# Side-chain swaps in a minibinder against the nitrite reductase small subunit

A lone tryptophan sits in a loop of the binding site on the nitrite reductase (NAD(P)H) small subunit from Gammaproteobacteria, the target of this 84-residue minibinder. Every structure and effect on binding described here is predicted by computation rather than measured.

Target sequence: MQRVCELSDLAPNSGVCALINNVQVAIFQLVDSKSQTSVYALSNWDPIGKANVMYRGLIGSISDEPVICSPLYKQHYSLVTGRCFESEEMHLSVYRCVVENQHVFVGLADAATFAA

Starting binder: GVELFKGGNPKGLKKLFEQEFNQALKSGDREKAAHAVIAIFAEVLDLDKKDAKKIVEKLEEEIKTIEDAKKIFNKFIKKLEKKI

Co-folded model of the target and the binder:
Amino acid sequence: MQRVCELSDLAPNSGVCALINNVQVAIFQLVDSKSQTSVYALSNWDPIGKANVMYRGLIGSISDEPVICSPLYKQHYSLVTGRCFESEEMHLSVYRCVVENQHVFVGLADAATFAA
Amino acid sequence: GVELFKGGNPKGLKKLFEQEFNQALKSGDREKAAHAVIAIFAEVLDLDKKDAKKIVEKLEEEIKTIEDAKKIFNKFIKKLEKKI
Repeated sequence: MQRVCELSDLAPNSGVCALINNVQVAIFQLVDSKSQTSVYALSNWDPIGKANVMYRGLIGSISDEPVICSPLYKQHYSLVTGRCFESEEMHLSVYRCVVENQHVFVGLADAATFAA
Repeated sequence: GVELFKGGNPKGLKKLFEQEFNQALKSGDREKAAHAVIAIFAEVLDLDKKDAKKIVEKLEEEIKTIEDAKKIFNKFIKKLEKKI
């Protein structure tokens, strides 16, 4: 796990790009109606749009699952699993992302995979 | 190392885009160069008011060589620099 930034570096309900050992990672902060914060780290590479642009996407929800909408082709990826709602064979790598003492940490070694 | 890049920080973003494009140039890979052009396009144009899909498709058609990608990338870098 590497320390990437302060939690205050993330605007609520928006994303940033981090370059971690030459890997581009999109990091998102979501704040719910109870002021509880969740952080997510995914690949910045959009495999459908074929560009490192996911940090520019629009955050949303589909059936109460948090999603990121590609800024290019508007497909939706789960922030939790990385799965694409519109194309079952497409996904984003999902990295471990935690907040500890107002610091955001990301683990590149442990990309999450889809549940079968 | 770790480096953070936000919208609204065009100096840092310039470094990120140049790194990706220079890696594509070093590899001689036209397709990677086109991917880097699309990445900076997404930052310098107002995607809320533009049809990004149509523009990306046009960029992919226009970029037939690495030199094509270089010309377009330099144009977008200049647009980003004006925000500095």

The binder's N-terminal strand and adjoining loop form backbone hydrogen bonds with target C17, L19 and N21. Its three helices cover further surface, including target W45, Y55, R56 and the P71–Y73 loop. Each trial makes swaps in the baseline, the best binder so far, and is judged against it.

## Trial 1: G1Q+E3K

G1Q+E3K is predicted to be tolerated, and the starting binder remains the baseline. The two positions keep their hydrogen bonds to target N21 and L19, respectively. These bonds join backbone to backbone, which probably explains why even a charge reversal matters little.

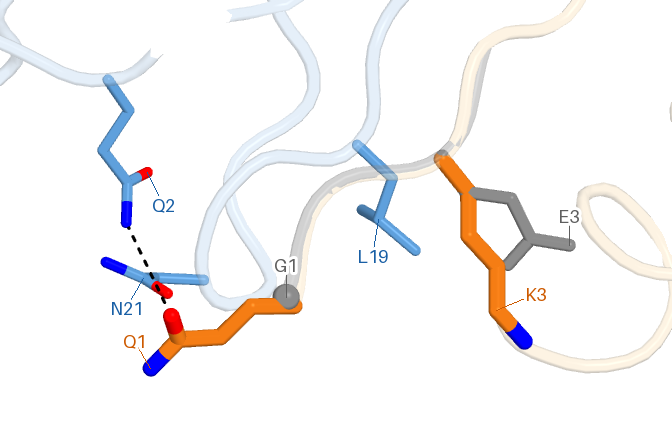
G1Q+E3K beside target Q2, L19 and N21, with old side chains gray, new ones orange and target residues blue. Dashes in these pictures mark polar contacts in a single prediction; some don't hold up in repeat predictions, and the text doesn't count them.

## Trial 2: G1Q+H35Q+A52S

G1Q+H35Q+A52S is expected to leave affinity about the same and is not kept. Binder Q1 adds a hydrogen bond to target N21, and the new serine bonds to the backbone of target P71 and L72. Binder Q35 retains target W45 but loses K50, so gains and losses may offset each other.

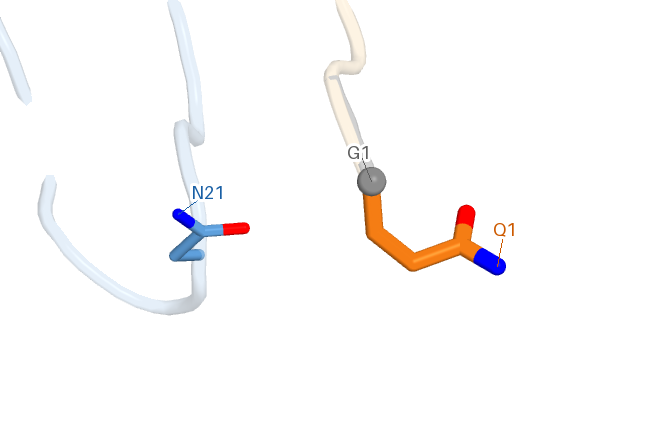
G1Q beside target N21.

## Trial 3: L4I+E60R

L4I+E60R is predicted to stabilize the complex and becomes the baseline. Isoleucine, a branched residue suited to strands, trades target D9 for the nonpolar V4 while keeping C5, V16 and A18. In the third helix, binder E60 has no steady partner, whereas arginine donates hydrogen bonds to the backbone of target G49 and K50. Either swap could supply the gain.

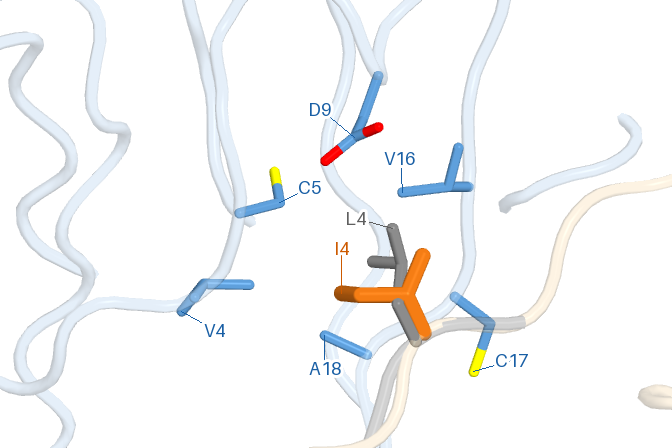
L4I among target V4, C5, D9, V16, C17 and A18.

## Trial 4: E3L+L16N+F17W

E3L+L16N+F17W is predicted to be severely damaging and is dropped. Binder L3 preserves the backbone bond, but N16 only grazes target Q24, where leucine packs. The bulky W17 finds no firm contact, and binder L13 loses target Y55. Disturbed seating of the first helix is a plausible cause.

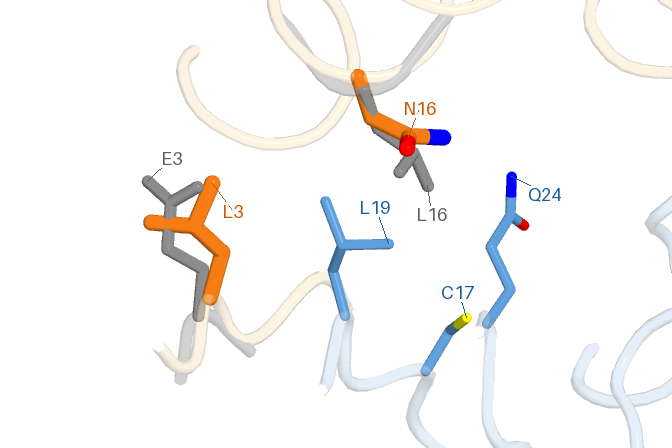
E3L+L16N near target C17, L19 and Q24.

## Trial 5: Q19W

Q19W is expected to enhance affinity and is carried forward. In the baseline's first helix, glutamine hardly reaches target L19, while tryptophan lies against both L19 and N22. Its broad ring probably helps bury the target leucine. Binder E20 also gains a hydrogen bond to target Q24, and binder V56 meets target L72.

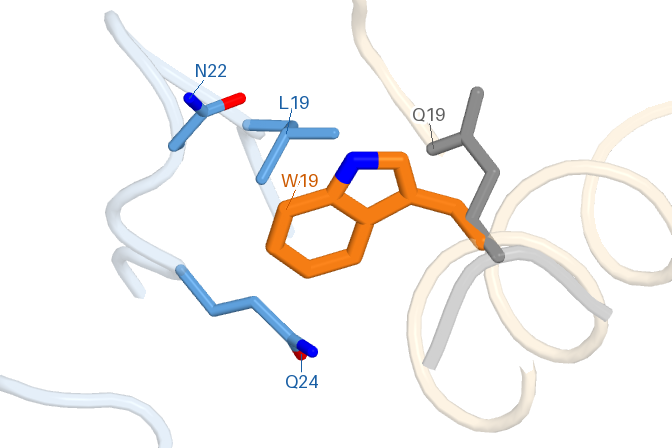
Q19W beside target L19, N22 and Q24.

## Trial 6: H35F+F41Y+K53T

H35F+F41Y+K53T is predicted to be neutral, so the baseline stands. Binder F35 keeps target W45 and K50, binder T53 keeps target Y73, and position 41 gives up only a faint contact. Binder A52 and V56 lose their packing while L47 gains target L72, suggesting that this target loop accepts some rearrangement.

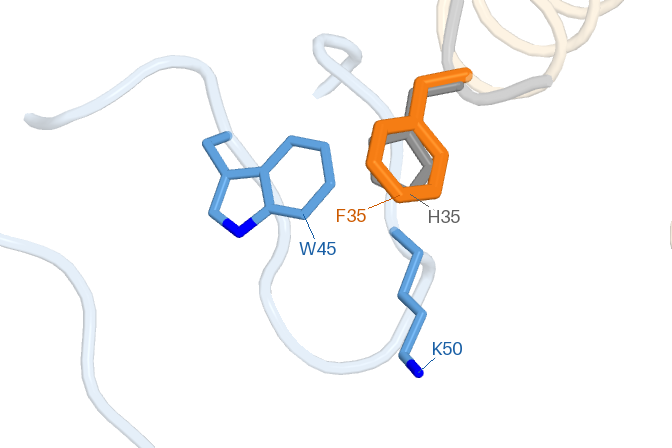
H35F beside target W45 and K50.

## Trial 7: W19N+V56G+R60L

W19N+V56G+R60L is predicted to destabilize the complex and is discarded. Asparagine merely brushes target L19 and N22, glycine abandons target L72 and Y73, and leucine cannot replace arginine's hydrogen bond to target G49. Contacts at the binder's N-terminus also loosen. With losses so widespread, no single swap can be blamed.

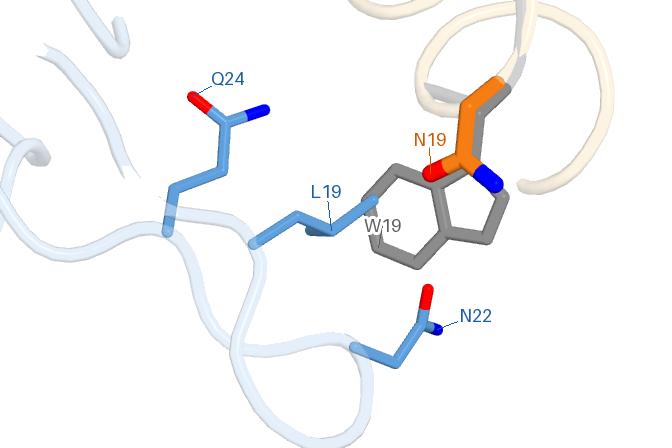
W19N near target L19, N22 and Q24.

## Trial 8: I4R+F5M+A39E

I4R+F5M+A39E is expected to reduce affinity sharply and is not retained. Binder R4 loses the packing against target V4, C5 and A18, and binder M5 lacks the backbone bond to target C17. A long, charged side chain at this nonpolar patch probably disrupts strand pairing. New hydrogen bonds from binder E39 to target N52 do not compensate.

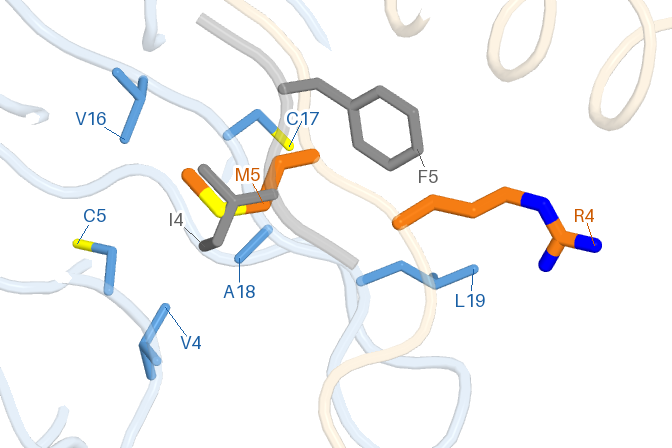
I4R+F5M near target V4, C5, C17 and A18, with the old binder superimposed on the new pose.

## Trial 9: L47M

For L47M, predicted stability is essentially unchanged, and the baseline stays. This binder loop residue shifts from target P71 to L72, and neighboring D48 gains a salt bridge to target K74. One hydrophobic contact apparently substitutes for another, with no evident benefit from the added charge pair.

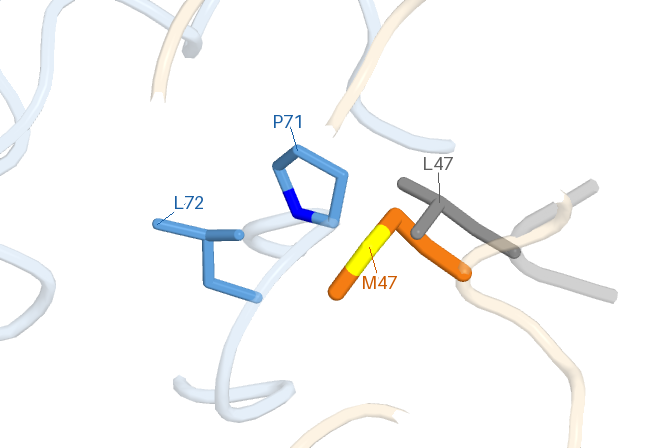
L47M beside target P71 and L72.

## Trial 10: W19T+A52Y

W19T+A52Y is predicted to be damaging and is set aside. The short threonine loses target L19 and N22, while tyrosine, despite its size, engages target L72 less than alanine does. Binder Q23 gains a hydrogen bond to target N22, but binder E20 loses its bond to target Q24. The reduced packing probably accounts for the decline.

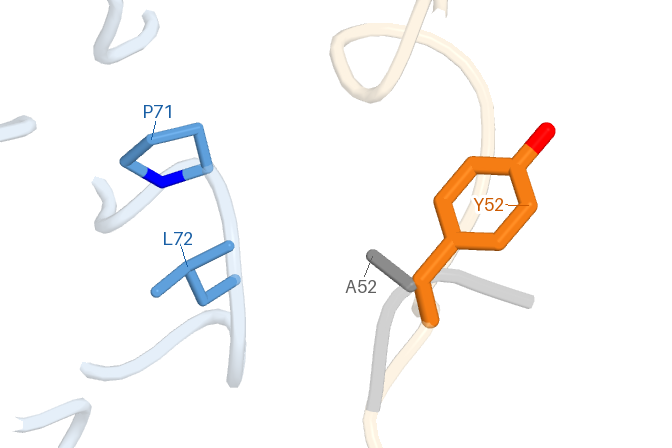
A52Y near target P71 and L72.

## Trial 11: H35M+A42Y+V56F

H35M+A42Y+V56F is predicted to destabilize the complex greatly and is dropped. Methionine preserves contact with target W45 and K50. Binder Y42 leaves target V53 and loses the backbone hydrogen bond to R56, resting instead against R56 and P71. Binder F56 keeps target L72 but loses Y73. The large rings may crowd a closely fitted surface.

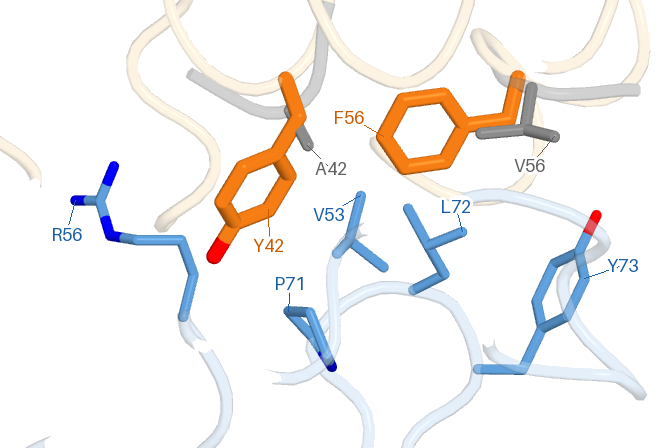
A42Y+V56F among target V53, R56, P71, L72 and Y73.

## Trial 12: W19H+H35Q

W19H+H35Q is expected to reduce affinity, leaving the baseline in place. Histidine still meets target L19 and hydrogen-bonds to N22, but binder Q35 loses target K50, and binder A42 loses its bond to target R56. Because H35Q is part of the tolerated set in trial 2, the smaller ring at position 19 is the likelier cause.

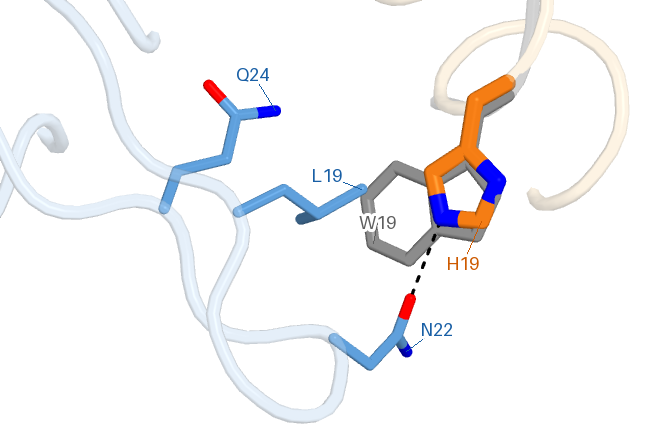
W19H beside target L19, N22 and Q24.

## Trial 13: K6H+G7P+A42S

K6H+G7P+A42S is predicted to be advantageous and becomes the baseline. Proline settles against target Y55, which glycine scarcely reaches, and may stiffen the loop after the binder's strand. The other contact changes are losses: binder H6 keeps target V16 but gives up the D9 salt bridge, binder S42 loses target V53, and binder E43 no longer bonds to target Y55.

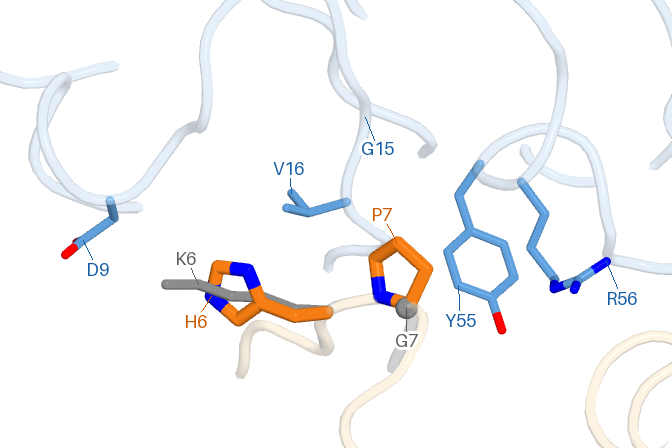
K6H+G7P near target D9, G15, V16, Y55 and R56.

## Trial 14: S42A

The reversal S42A is predicted to be tolerated, and the baseline keeps serine. Alanine restores packing against target V53, and both residues bond to target R56 through their backbone. Either small side chain appears to fit, which points to K6H, G7P or both as the source of the preceding gain.

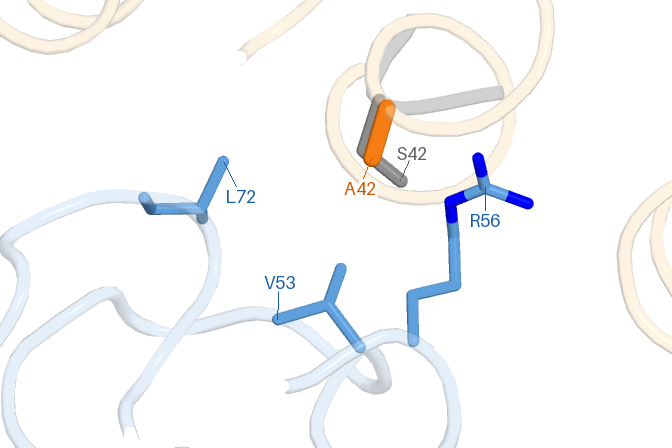
S42A beside target V53, R56 and L72.

## Trial 15: I4S+E57M+R60K

I4S+E57M+R60K is expected to reduce affinity and is not kept. The small, polar serine only skims the patch around target V4, C5 and A18. Lysine preserves arginine's charge but not its bonds to target G49 and K50, while position 57 loses just a marginal contact. The losses at binder positions 4 and 60 are the probable causes.

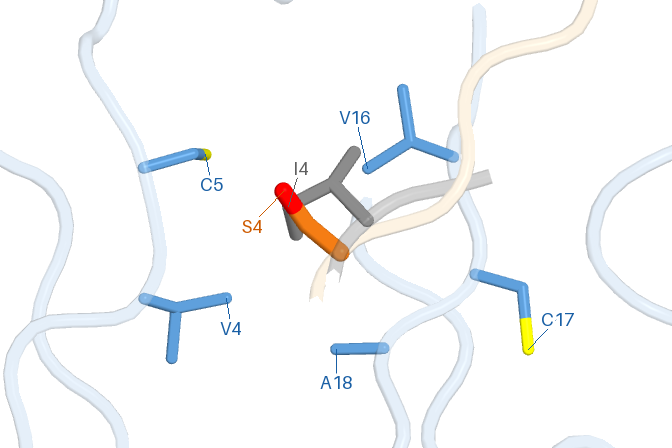
I4S among target V4, C5, V16, C17 and A18.

## Trial 16: L47E

With L47E, no appreciable change in affinity is expected, and the baseline holds. Leucine here only brushes target P71, L72 and K74, so little seems lost when glutamate makes no lasting contact. Binder S42 also picks up target V53.

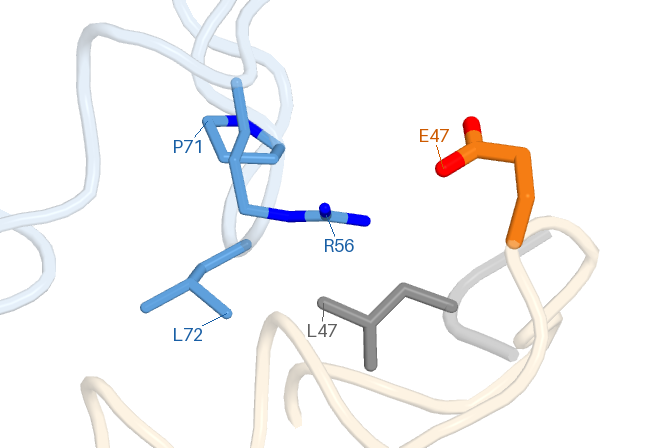
L47E near target R56, P71 and L72.

## Trial 17: L47K

L47K is predicted to be tolerated but is not adopted. Like glutamate, lysine replaces leucine's faint contacts with no steady partner. Acceptance of either charge suggests that this binder loop position can turn toward solvent.

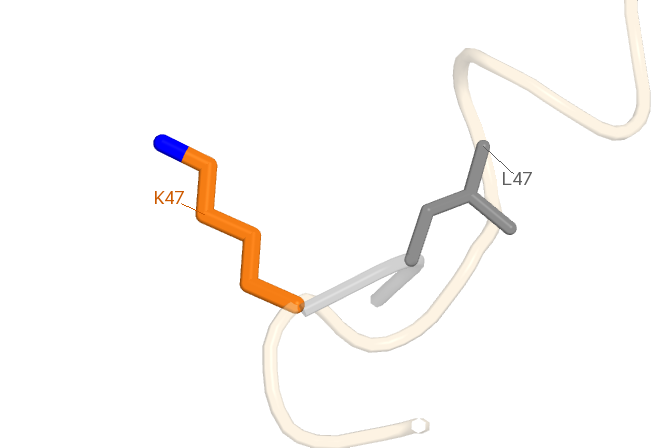
L47K with the old binder superimposed on the new pose and no target residue close enough to draw.

## Trial 18: L13M+E43Q+A52L

L13M+E43Q+A52L is predicted to be neutral, and the baseline is retained. Methionine keeps the packing against target Y55, and binder position 52 stays marginal. Binder Q43 exchanges a salt bridge with target R56 for hydrogen bonds to Y55 and R56, apparently an even trade.

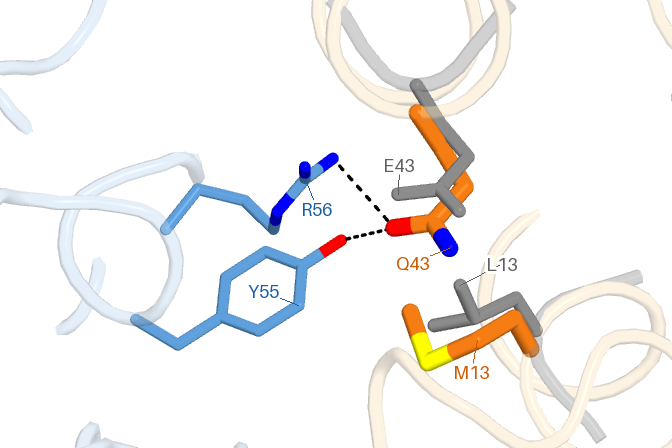
E43Q+L13M beside target Y55 and R56.

## The final design

The best design overall comes from trial 13 and carries L4I+K6H+G7P+Q19W+A42S+E60R. It is predicted to form a far more favorable complex than the starting binder, and its interface is modelled with confidence.

Final binder: GVEIFHPGNPKGLKKLFEWEFNQALKSGDREKAAHAVIAIFSEVLDLDKKDAKKIVEKLREEIKTIEDAKKIFNKFIKKLEKKI

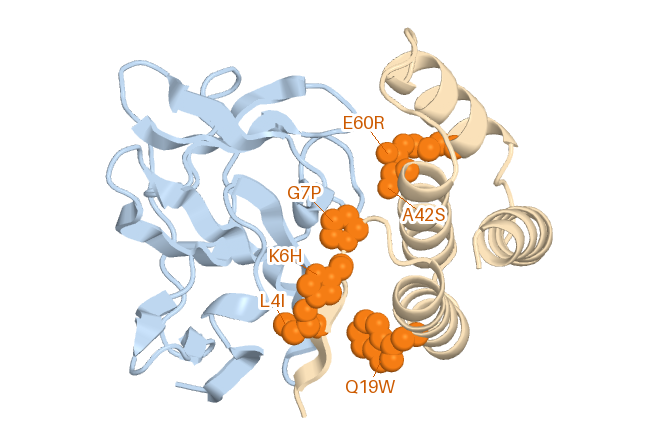
The final complex, with the target pale blue, the binder pale orange and side chains that differ from the start as orange spheres.

## What this target wants from a binder

The predictions favor an N-terminal strand paired with the backbone of target C17, L19 and N21, with a hydrophobic residue such as binder I4 against target V4, C5, V16 and A18. They favor tryptophan at binder position 19, covering target L19 and N22, the only gain isolated by a single swap. Binder R60 at the backbone of target G49 and K50, and the binder H6–P7 pair at target V16 and Y55, have support from combined swaps.

The favored designs also keep leucine at binder position 16, alanine or serine at 42, and valine at 56 against target Y73. Binder positions 1, 3, 35 and especially 47 appear more permissive. Though the evidence comes from grouped swaps, the predictions argue against polar or charged residues at binder position 4, smaller residues at 19, asparagine at 16 together with tryptophan at 17, and large aromatic rings at 42 and 56.